# Reading a Binder Interface on a Double-Psi Beta-Barrel

The target is an RlpA-like protein double-psi beta-barrel domain-containing protein from Opisthokonta, possibly one domain of a longer chain. Its site combines strands, loops and a short helical stretch. Tyr31, Tyr32, Ala34 and Gly37 offer aromatic and small surfaces, Pro86 and Ser87 lie in a loop, and Asp83, Glu89, Asp94 and Glu109 supply negative charge.

Target sequence: MMFTQIATVVAIAAGAAATPVVRQNSGQATYYQASGGTGSCGQQLSDSQMGVAVSSNMGCTSMCGKNVEITSNGNTVSAPVVDCCPSCEENHIDLLPKVFESLGISQSEGVAQVSFTLQ

The binder is a 92-residue helical miniprotein. Helix 2 makes most of the contacts, helix 4 adds a second patch, and helix 1 contributes Glu5, which hydrogen-bonds to target Ser35.

Starting binder sequence: GLSMEERLNKLFKFLEKKYPPVSELEYRRVFYRAYFFLLKEGYSEEEAEKAAMEIVKFLAKYSEDRELFKLAMRDPRRFIEVLQERGFKLPQ

Here is the predicted structure of the unmutated complex.
């Protein structure tokens, strides 16, 4: 009798995951060239692909392949997490060159203010 | 000669091997942060590359100092000042 509720109660409790909170991070974007180096997600990274590194403080490897939506100067770009940045604070995202270019930020700036949301 | 990227690849693979646990990409990330900072300070591309390479070589000796690497990414001006307090001399 007491175990009759197992399947239905557990499924209902999982409904708490149906209240996603979209968190927007406001901070800096930097740029780097990976030049064939292997990222923390296990891929060899080219400088012509879309990709970003997120702070290790955000549980980075569990986010591999998930998209990040990045906004700067009214431009919005989506790119997958391909790498971890152990030296980045949570509000700091490091961009492969193609993402930086797609946002319309001059490479000579090297750094820009952005907002980003993990999908 | 070797291109900038070939010179950088050789250096960062060497540092990764000699100074674990910091990876090639982590050294490369600090290099670009310092490089662009130096360009904005008025260094030429050649000067900035040379100086940023020396900065990363000096930093690698502190490969276990996670806070120093975080400072490099957060505030390259302060980071370079800290390195200079530890005896680093910025190439001219």
């Amino acid at each position: 009798m007491m175990f009759t509720q197992i399947a239905t109660v557990v499924a209902i409790a999982a409904g708490a995951a149906a209240t996603p909170v979209v968190r927007q991070n406001s901070g800096q974007a930097t740029y780097y060239q990976a030049s064939g180096g292997t990222g923390s997600c296990g891929q060899q990274l080219s400088d012509s692909q879309m990709g970003v590194a997120v702070s290790s403080n955000m549980g980075c490897t569990s986010m591999c392949g998930k998209n990040v939506e990045i906004t700067s100067n009214g431009n919005t770009v989506s790119a997958p997490v391909v790498d971890c940045c152990p030296s980045c604070e949570e509000n700091h995202i490091d961009l492969l060159p193609k993402v930086f270019e797609s946002l319309g930020i001059s490479q000579s700036e090297g750094v820009a203010q952005v907002s980003f949301t993990l999908q | 000669g070797l291109s900038m990227e070939e010179r950088l690849n050789k250096l960062f693979k060497f540092l990764e091997k000699k100074y674990p646990p910091v990876s090639e990409l982590e050294y490369r990330r600090v290099f670009y942060r310092a490089y662009f900072f130096l360009l904005k300070e008025g260094y030429s591309e050649e000067e900035a590359e040379k100086a940023a390479m020396e900065i990363v070589k000096f930093l690698a000796k502190y490969s276990e100092d996670r806070e120093l690497f975080k400072l490099a990414m957060r505030d390259p001006r302060r980071f370079i000042e800290v390195l200079q307090e530890r005896g680093f001399k910025l190439p001219q």

The structures and binding outcomes below are all computer estimates drawn from predicted interfaces; none has been measured. Each mutant is compared with the current lead, which is the starting binder at first and is replaced only when a mutant is predicted to bind better.

## Around target Ser87, His92 and Ala34

For binding to the target, is the Gly1→Gln + Met73→Asn variant an upgrade or a downgrade? Binder Gly1, in a loop, has no steady contact with the target. Met73, on helix 4, rests against target Ser87 and His92.

Prediction: a downgrade, and a large one, so the lead stays. The model cannot place either new side chain reliably. Asn73 is shorter and more polar than methionine, which may cost greasy contact, but the two mutations are not separated here.

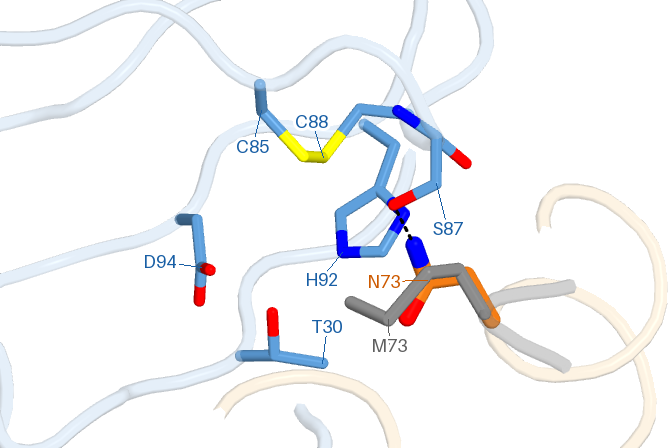
Close-up of Met73→Asn, with the old side chain in gray, the new one in orange, and target residues including Ser87 and His92 in blue. These views use one predicted model apiece and draw its polar contacts as dashes; the description keeps to bonds found in a majority of the models.

What is the binding outcome of Leu25→Asn? Binder Leu25 sits on helix 2, against target Ala34 and Gly37.

Prediction: a reduction, so the mutation is dropped. No dependable position emerges for Asn25. A likely reason is that a polar amide replaces a greasy side chain facing small, mostly nonpolar target residues.

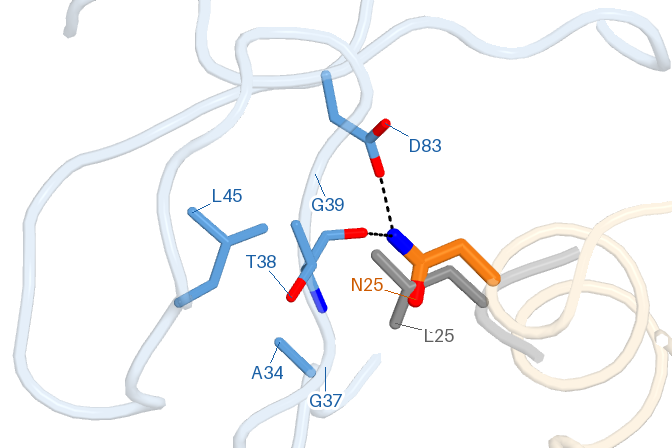
Close-up of Leu25→Asn beside target Ala34, Gly37 and Thr38.

In what direction, if any, would Leu25→Gln + Arg28→Tyr move binding to the target? Leu25 has the contacts just described. Arg28, one helical turn later, lies against target Ala34 and hydrogen-bonds to the backbone of target Gln33.

Prediction: downward, and the lead is unchanged. Neither new residue can be placed with confidence. Gln25 brings polarity and Tyr28 gives up a positive charge; either could contribute, and this pair cannot say which does.

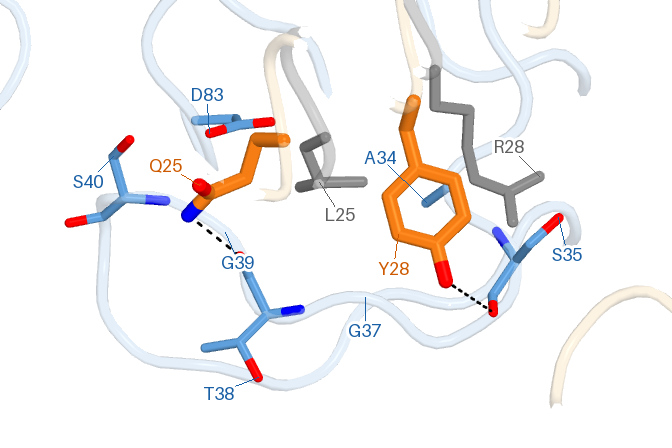
Close-up of Leu25→Gln and Arg28→Tyr near target Ala34, Ser35 and Gly37.

## Around target Glu109, and Ala34 again

If we make Lys40→Ala, do we lose affinity? Binder Lys40, towards the end of helix 2, lies along target Glu109 and forms a salt bridge with it.

Prediction: no, we gain it, and Ala40 is carried forward into a new lead. Ala40 has no steady target contact, while binder Phe36 now reaches Glu109. Binder Glu5 also comes near target Asp47, a pairing of like charges that should not help. Holding a long, flexible lysine in place has a cost, which may offset its salt bridge, but the contacts do not fully explain the gain.

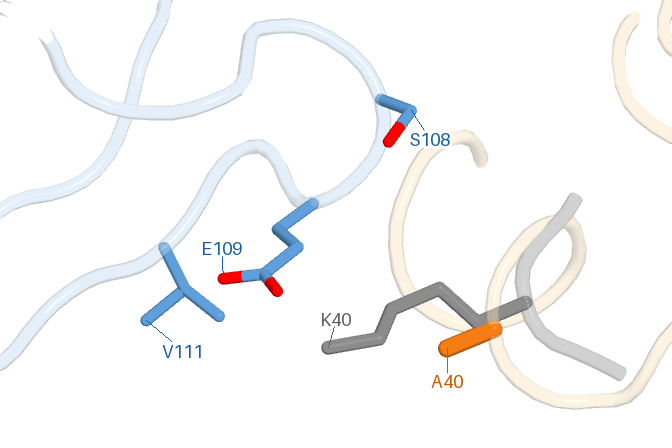
Close-up of Lys40→Ala near target Ser108, Glu109 and Val111.

Characterise the binding outcome of Leu25→Phe. In the current lead, Leu25 still rests against target Ala34 and Gly37.

Prediction: strongly impaired binding, so Leu25 stays. Phe25 actually touches more of the target: Tyr32, Ala34, Gly37, Thr38, Leu45 and Asp83. Binder Phe36 also picks up Gln107. Meanwhile, binder Arg28 loses Ala34, binder Tyr32 loses target Tyr32, and binder Arg33 loses Thr30. The larger ring probably gains its own contacts at its neighbours' expense.

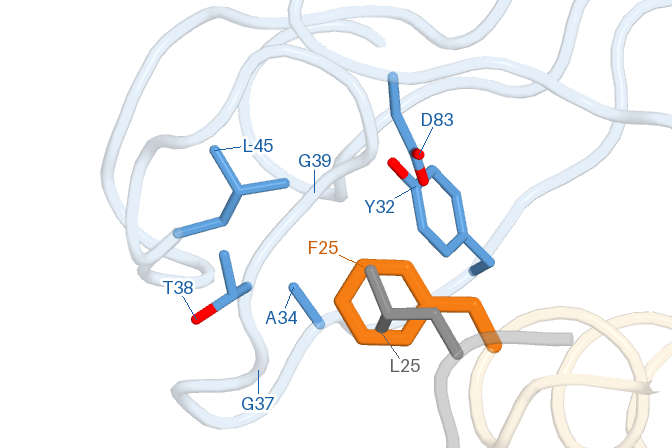
Close-up of Leu25→Phe among target Tyr32, Ala34, Gly37 and Leu45.

## Around target Ser87, Thr30 and Pro86

What consequence does Met73→Leu have for the binding of the binder to the target? Met73 rests against target Ser87 and His92.

Prediction: binding becomes weaker, and the mutation is not kept. Leu73 holds on to Ser87 and meets Cys88, but loses His92. Elsewhere, binder Arg33 lets go of Thr30, and the like-charge approach of Glu5 to Asp47 disappears. Leucine is as greasy as methionine but shorter and branched, so reach may matter here as well as polarity.

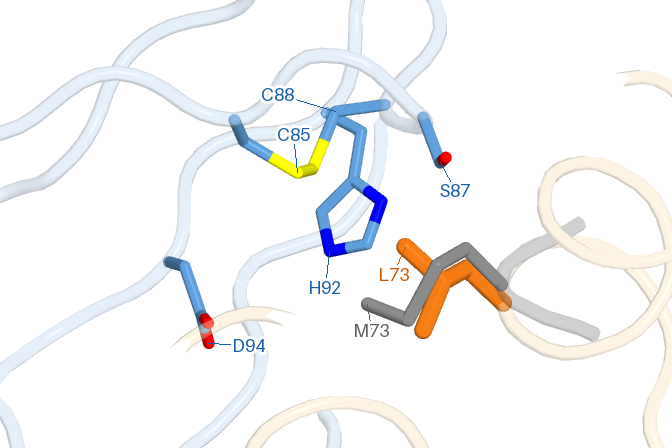
Close-up of Met73→Leu near target Ser87, Cys88 and His92.

For binding to the target, is the Arg33→Ser variant an upgrade or a downgrade? Binder Arg33, in the middle of helix 2, lies against target Thr30.

Prediction: a downgrade, by a wide margin, so Arg33 remains. The model offers no trustworthy position for Ser33. Serine is much shorter and uncharged, and probably cannot replace arginine's long reach.

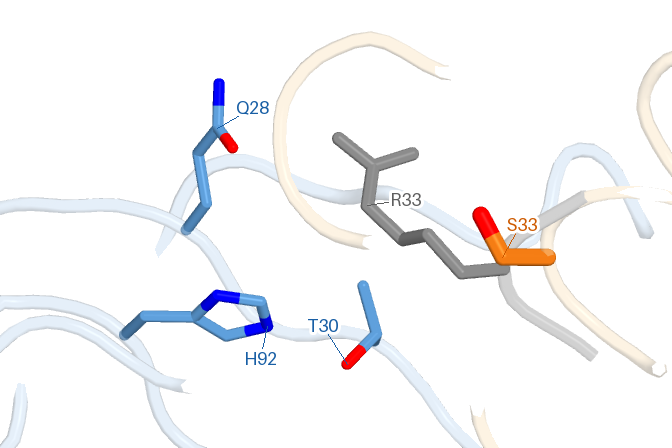
Close-up of Arg33→Ser near target Gln28, Thr30 and His92.

What is the binding outcome of Glu26→Trp? Binder Glu26, near the start of helix 2, rests against target Pro86.

Prediction: a large reduction, and the lead holds. Trp26 has no reliable placement, so its contacts cannot be read. The mutation removes a negative charge, which may be part of the loss.

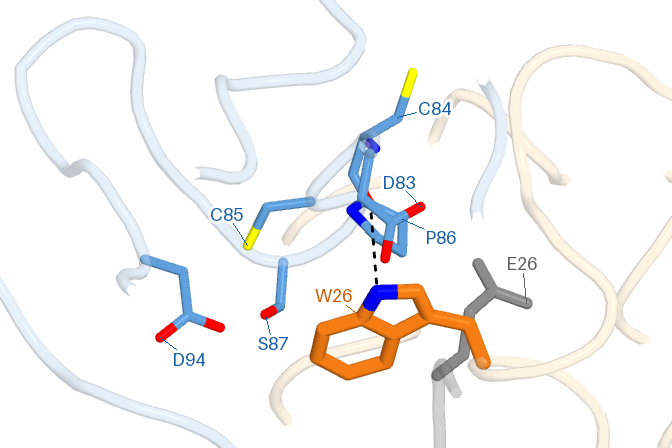
Close-up of Glu26→Trp near target Cys85, Pro86 and Ser87.

## Around target Tyr31 to Gln33, and Pro86 again

In what direction, if any, would Tyr32→Trp + Phe36→His move binding to the target? Both binder residues are on helix 2. Tyr32 lies against target Tyr31, Tyr32 and Gln33; Phe36 covers Tyr31, Ser108, Glu109 and Gly110.

Prediction: upward, so both mutations enter the new lead. Trp32 keeps target Tyr32 and Gln33 and hydrogen-bonds to the backbone of Gln33. His36 keeps Tyr31 and Gly110 and hydrogen-bonds to Tyr31. Binder Glu5 loses its hydrogen bond to Ser35. Both new side chains combine an aromatic ring with a polar group, which suits a surface of tyrosines and exposed backbone, though their shares of the gain are unknown.

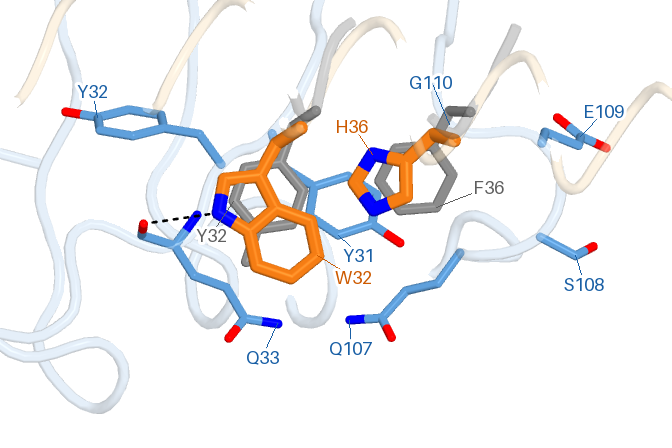
Close-up of Tyr32→Trp and Phe36→His among target Tyr31, Tyr32, Gln33 and Gly110.

If we make Glu26→Tyr, do we lose affinity? In the current lead, Glu26 rests against target Pro86 and hydrogen-bonds to Ser87.

Prediction: yes, affinity falls sharply, and Glu26 stays. Tyr26 touches target Tyr32, Ala53, Cys85 and Pro86 and hydrogen-bonds to Asp94, but the whole binder shifts. Binder Pro21, Val22 and Ser23 gain contacts, while Arg28 loses its hold on Ala34 and Glu5 leaves Ser35. The larger side chain may be accommodated only by moving the helix away from its better contacts.

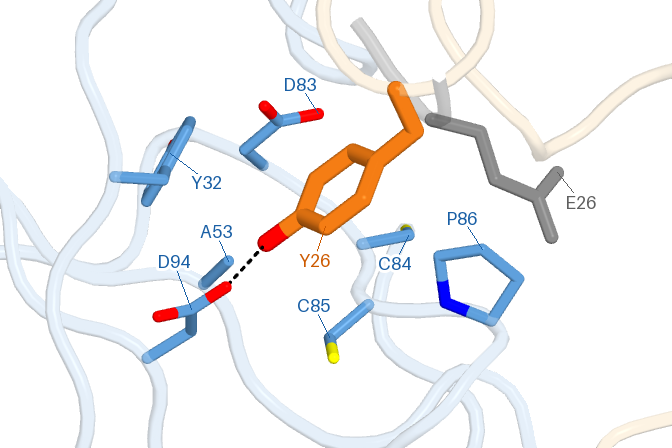
Close-up of Glu26→Tyr near target Tyr32, Ala53, Pro86 and Asp94.

Characterise the binding outcome of Trp32→Tyr + Met73→Leu. Binder Trp32 lies over target Tyr32 and Gln33, with a hydrogen bond to the backbone of Gln33. Met73 rests against Ser87 and His92.

Prediction: badly impaired binding, so Trp32 and Met73 both remain. Tyr32 keeps the same two neighbours but bonds to Gln33 itself rather than its backbone, and Leu73 again loses His92. Binder Arg28 also gives up its hydrogen bond to the backbone of Ala34. The shorter reach of Leu73 fits its earlier loss, but the pair does not show how much Tyr32 adds.

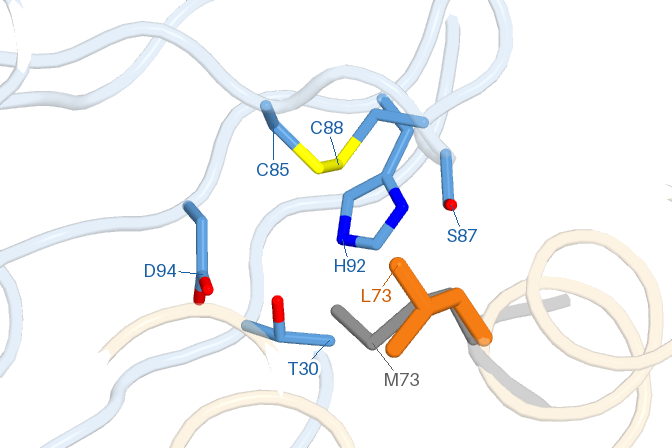
Close-up of Met73→Leu near target Ser87, Cys88 and His92.

What consequence does Glu26→Leu have for the binding of the binder to the target? Glu26 still touches target Pro86 and hydrogen-bonds to Ser87.

Prediction: binding becomes much weaker, and the mutation is left behind. The placement of Leu26 is too uncertain to read. Leucine is similar in size to glutamate but cannot hydrogen-bond through its side chain, so the lost polar link to Ser87 is a plausible cause.

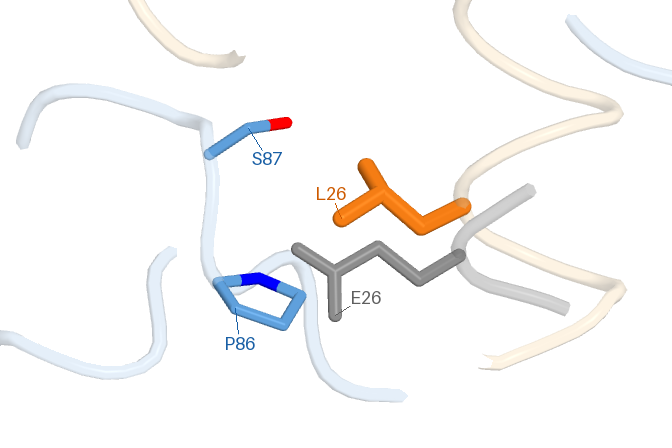
Close-up of Glu26→Leu near target Pro86 and Ser87.

For binding to the target, is the Glu26→Ala variant an upgrade or a downgrade? The same two contacts, with Pro86 and Ser87, are at stake.

Prediction: a downgrade, again a large one, so Glu26 is retained. Ala26 makes no steady contact with the target. It is too short to replace either contact, and it lacks the acidic group.

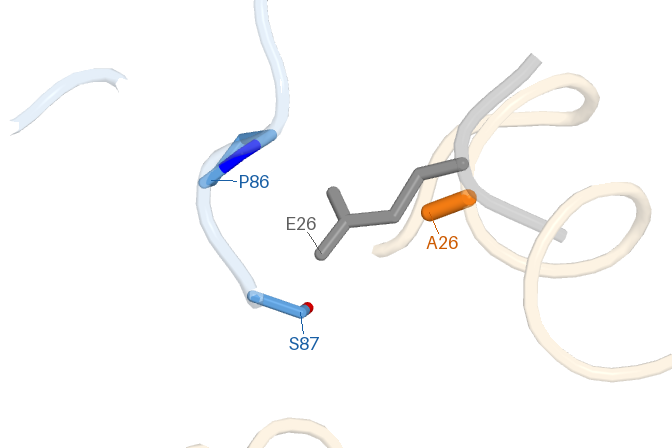
Close-up of Glu26→Ala near target Pro86 and Ser87.

## Around target Ser35, and the helix 4 patch

What is the binding outcome of Asn9→Leu? Binder Asn9, on helix 1, has only a faint contact with target Ser35.

Prediction: a reduction, so Asn9 stays. Leu9 has no steady contact. A greasy side chain probably has little to offer a polar serine, although so faint a starting contact leaves the loss only partly explained.

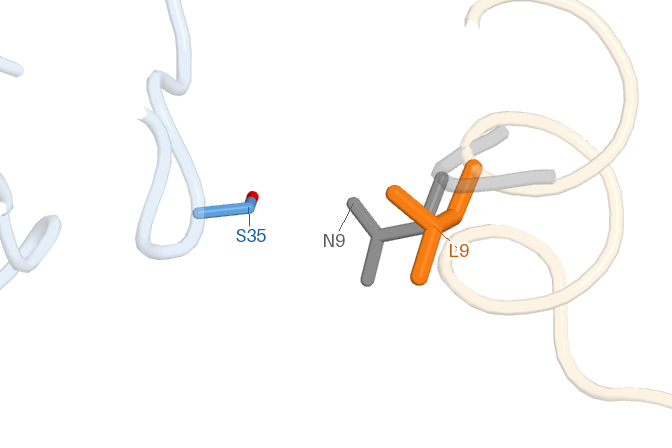
Close-up of Asn9→Leu near target Ser35.

In what direction, if any, would Met73→Trp + Arg74→Lys move binding to the target? Met73 rests against target Ser87 and His92, while its neighbour Arg74 forms a salt bridge with Glu89.

Prediction: sharply downward, with the lead unchanged. Neither new side chain settles into a dependable position. Lys74 keeps the positive charge, whereas Trp73 is far bulkier than methionine and may not fit, but the two effects remain entangled.

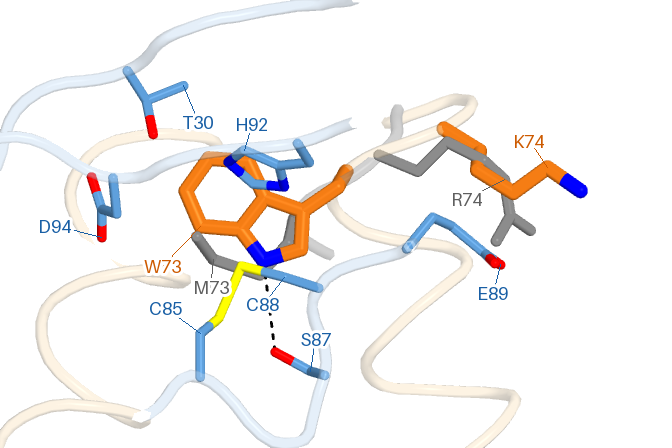
Close-up of Met73→Trp and Arg74→Lys near target Ser87, Glu89 and His92.

If we make Arg33→Glu + Lys70→Tyr, do we lose affinity? Arg33 lies against target Thr30. Binder Lys70, on helix 4, rests against Ser87.

Prediction: yes, a great deal of it, and neither mutation is adopted. Both new residues lack a confident placement. Glu33 reverses a charge at a position where serine also fares badly, so it may well contribute; the part played by Tyr70 is unknown.

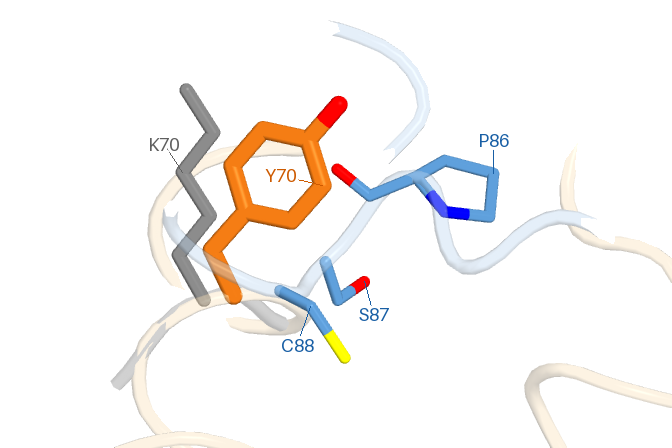
Close-up of Lys70→Tyr, laid onto the earlier design's pose, near target Pro86, Ser87 and Cys88.

## Around target Ala34 and its neighbours

Characterise the binding outcome of Arg28→Lys + Ala34→Ile. Binder Arg28 touches target Ala34 and hydrogen-bonds to its backbone. Binder Ala34, also on helix 2, has no steady target contact.

Prediction: improved binding, and both mutations join the lead. Lys28 reproduces both of arginine's contacts, and Ile34 still does not touch the target. Binder Asn9 now hydrogen-bonds to the backbone of Ser35. Lysine preserves the positive charge, which fits the unchanged contacts, but the source of the gain is not isolated.

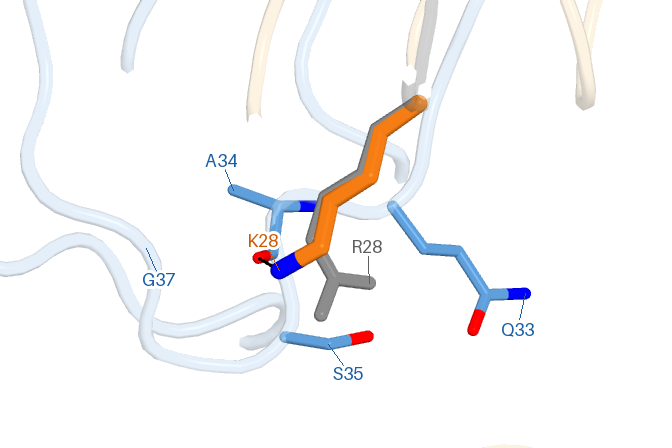
Close-up of Arg28→Lys near target Gln33, Ala34 and Ser35.

What consequence does Leu25→Met have for the binding of the binder to the target? In the current lead, Leu25 lies against target Ala34, Gly37 and Thr38.

Prediction: binding becomes stronger, and Met25 is carried forward. It keeps Ala34 and Gly37 but no longer touches Thr38, so contacts alone do not account for the gain. Methionine is greasy, slim and flexible, which may let it settle more easily against these small residues.

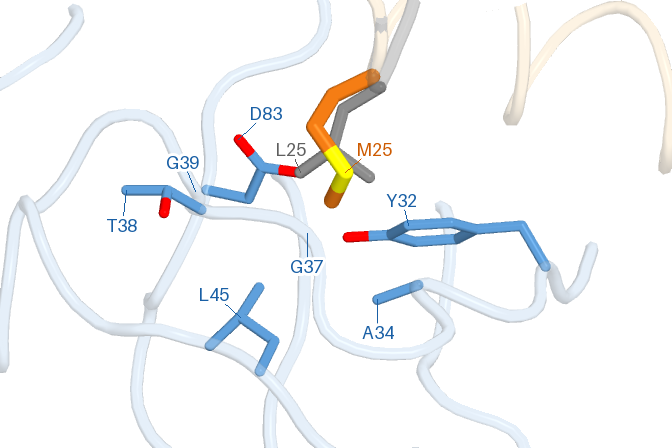
Close-up of Leu25→Met near target Ala34, Gly37, Thr38 and Leu45.

## The overall best design

The last lead is the best overall, and its predicted binding is far better than the starting binder's. It carries Leu25→Met, Arg28→Lys, Tyr32→Trp, Ala34→Ile, Phe36→His and Lys40→Ala.

Final binder sequence: GLSMEERLNKLFKFLEKKYPPVSEMEYKRVFWRIYHFLLAEGYSEEEAEKAAMEIVKFLAKYSEDRELFKLAMRDPRRFIEVLQERGFKLPQ

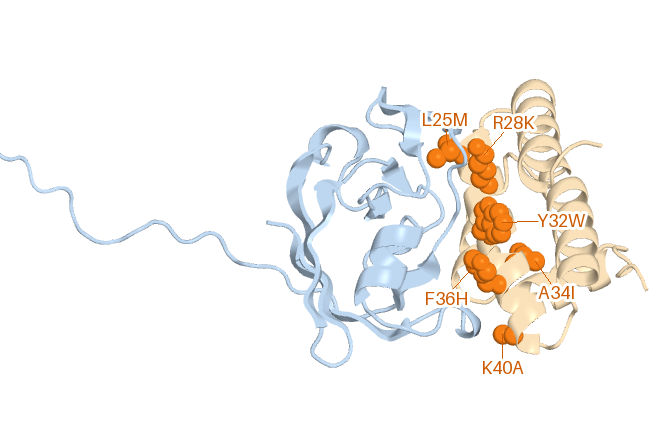
The whole final complex, with the target in pale blue, the binder in pale orange, and the side chains that differ from the start shown as orange spheres.

## What this target wants from a binder

The predictions favor a helix 2 that carries most of the interface. Position 25 wants a slim, greasy side chain against target Ala34 and Gly37: methionine does best, leucine is acceptable, asparagine weakens binding and phenylalanine is much worse. Position 26 wants glutamate beside Pro86 and Ser87, since tryptophan, tyrosine, leucine and alanine all bring large losses. Position 33 wants arginine near Thr30; serine is clearly poor, and glutamate fails in a pair.

Position 28 suits a long, positively charged residue that can reach the backbone of Ala34. Tryptophan at 32 and histidine at 36 look favorable next to target Tyr31, Tyr32 and Gln33, although they arrived together. Position 40 does better with alanine than with lysine, despite the lost salt bridge to Glu109. Binder Arg29, which faces Asp83, Asp94 and the Cys84 backbone, is never varied, so its importance is only suggested by its contacts.

On helix 4, methionine at 73 is favored beside Ser87 and His92. Leucine alone weakens binding, and asparagine and tryptophan appear only in failing pairs. Keeping Lys70 near Ser87 and Arg74 near Glu89 is sensible but not separately tested. On helix 1, asparagine at 9 is preferred to leucine near Ser35.

The broader lesson is to avoid judging a mutation by how many contacts it makes: Phe25 and Tyr26 touch more of the target and are still predicted to bind far worse.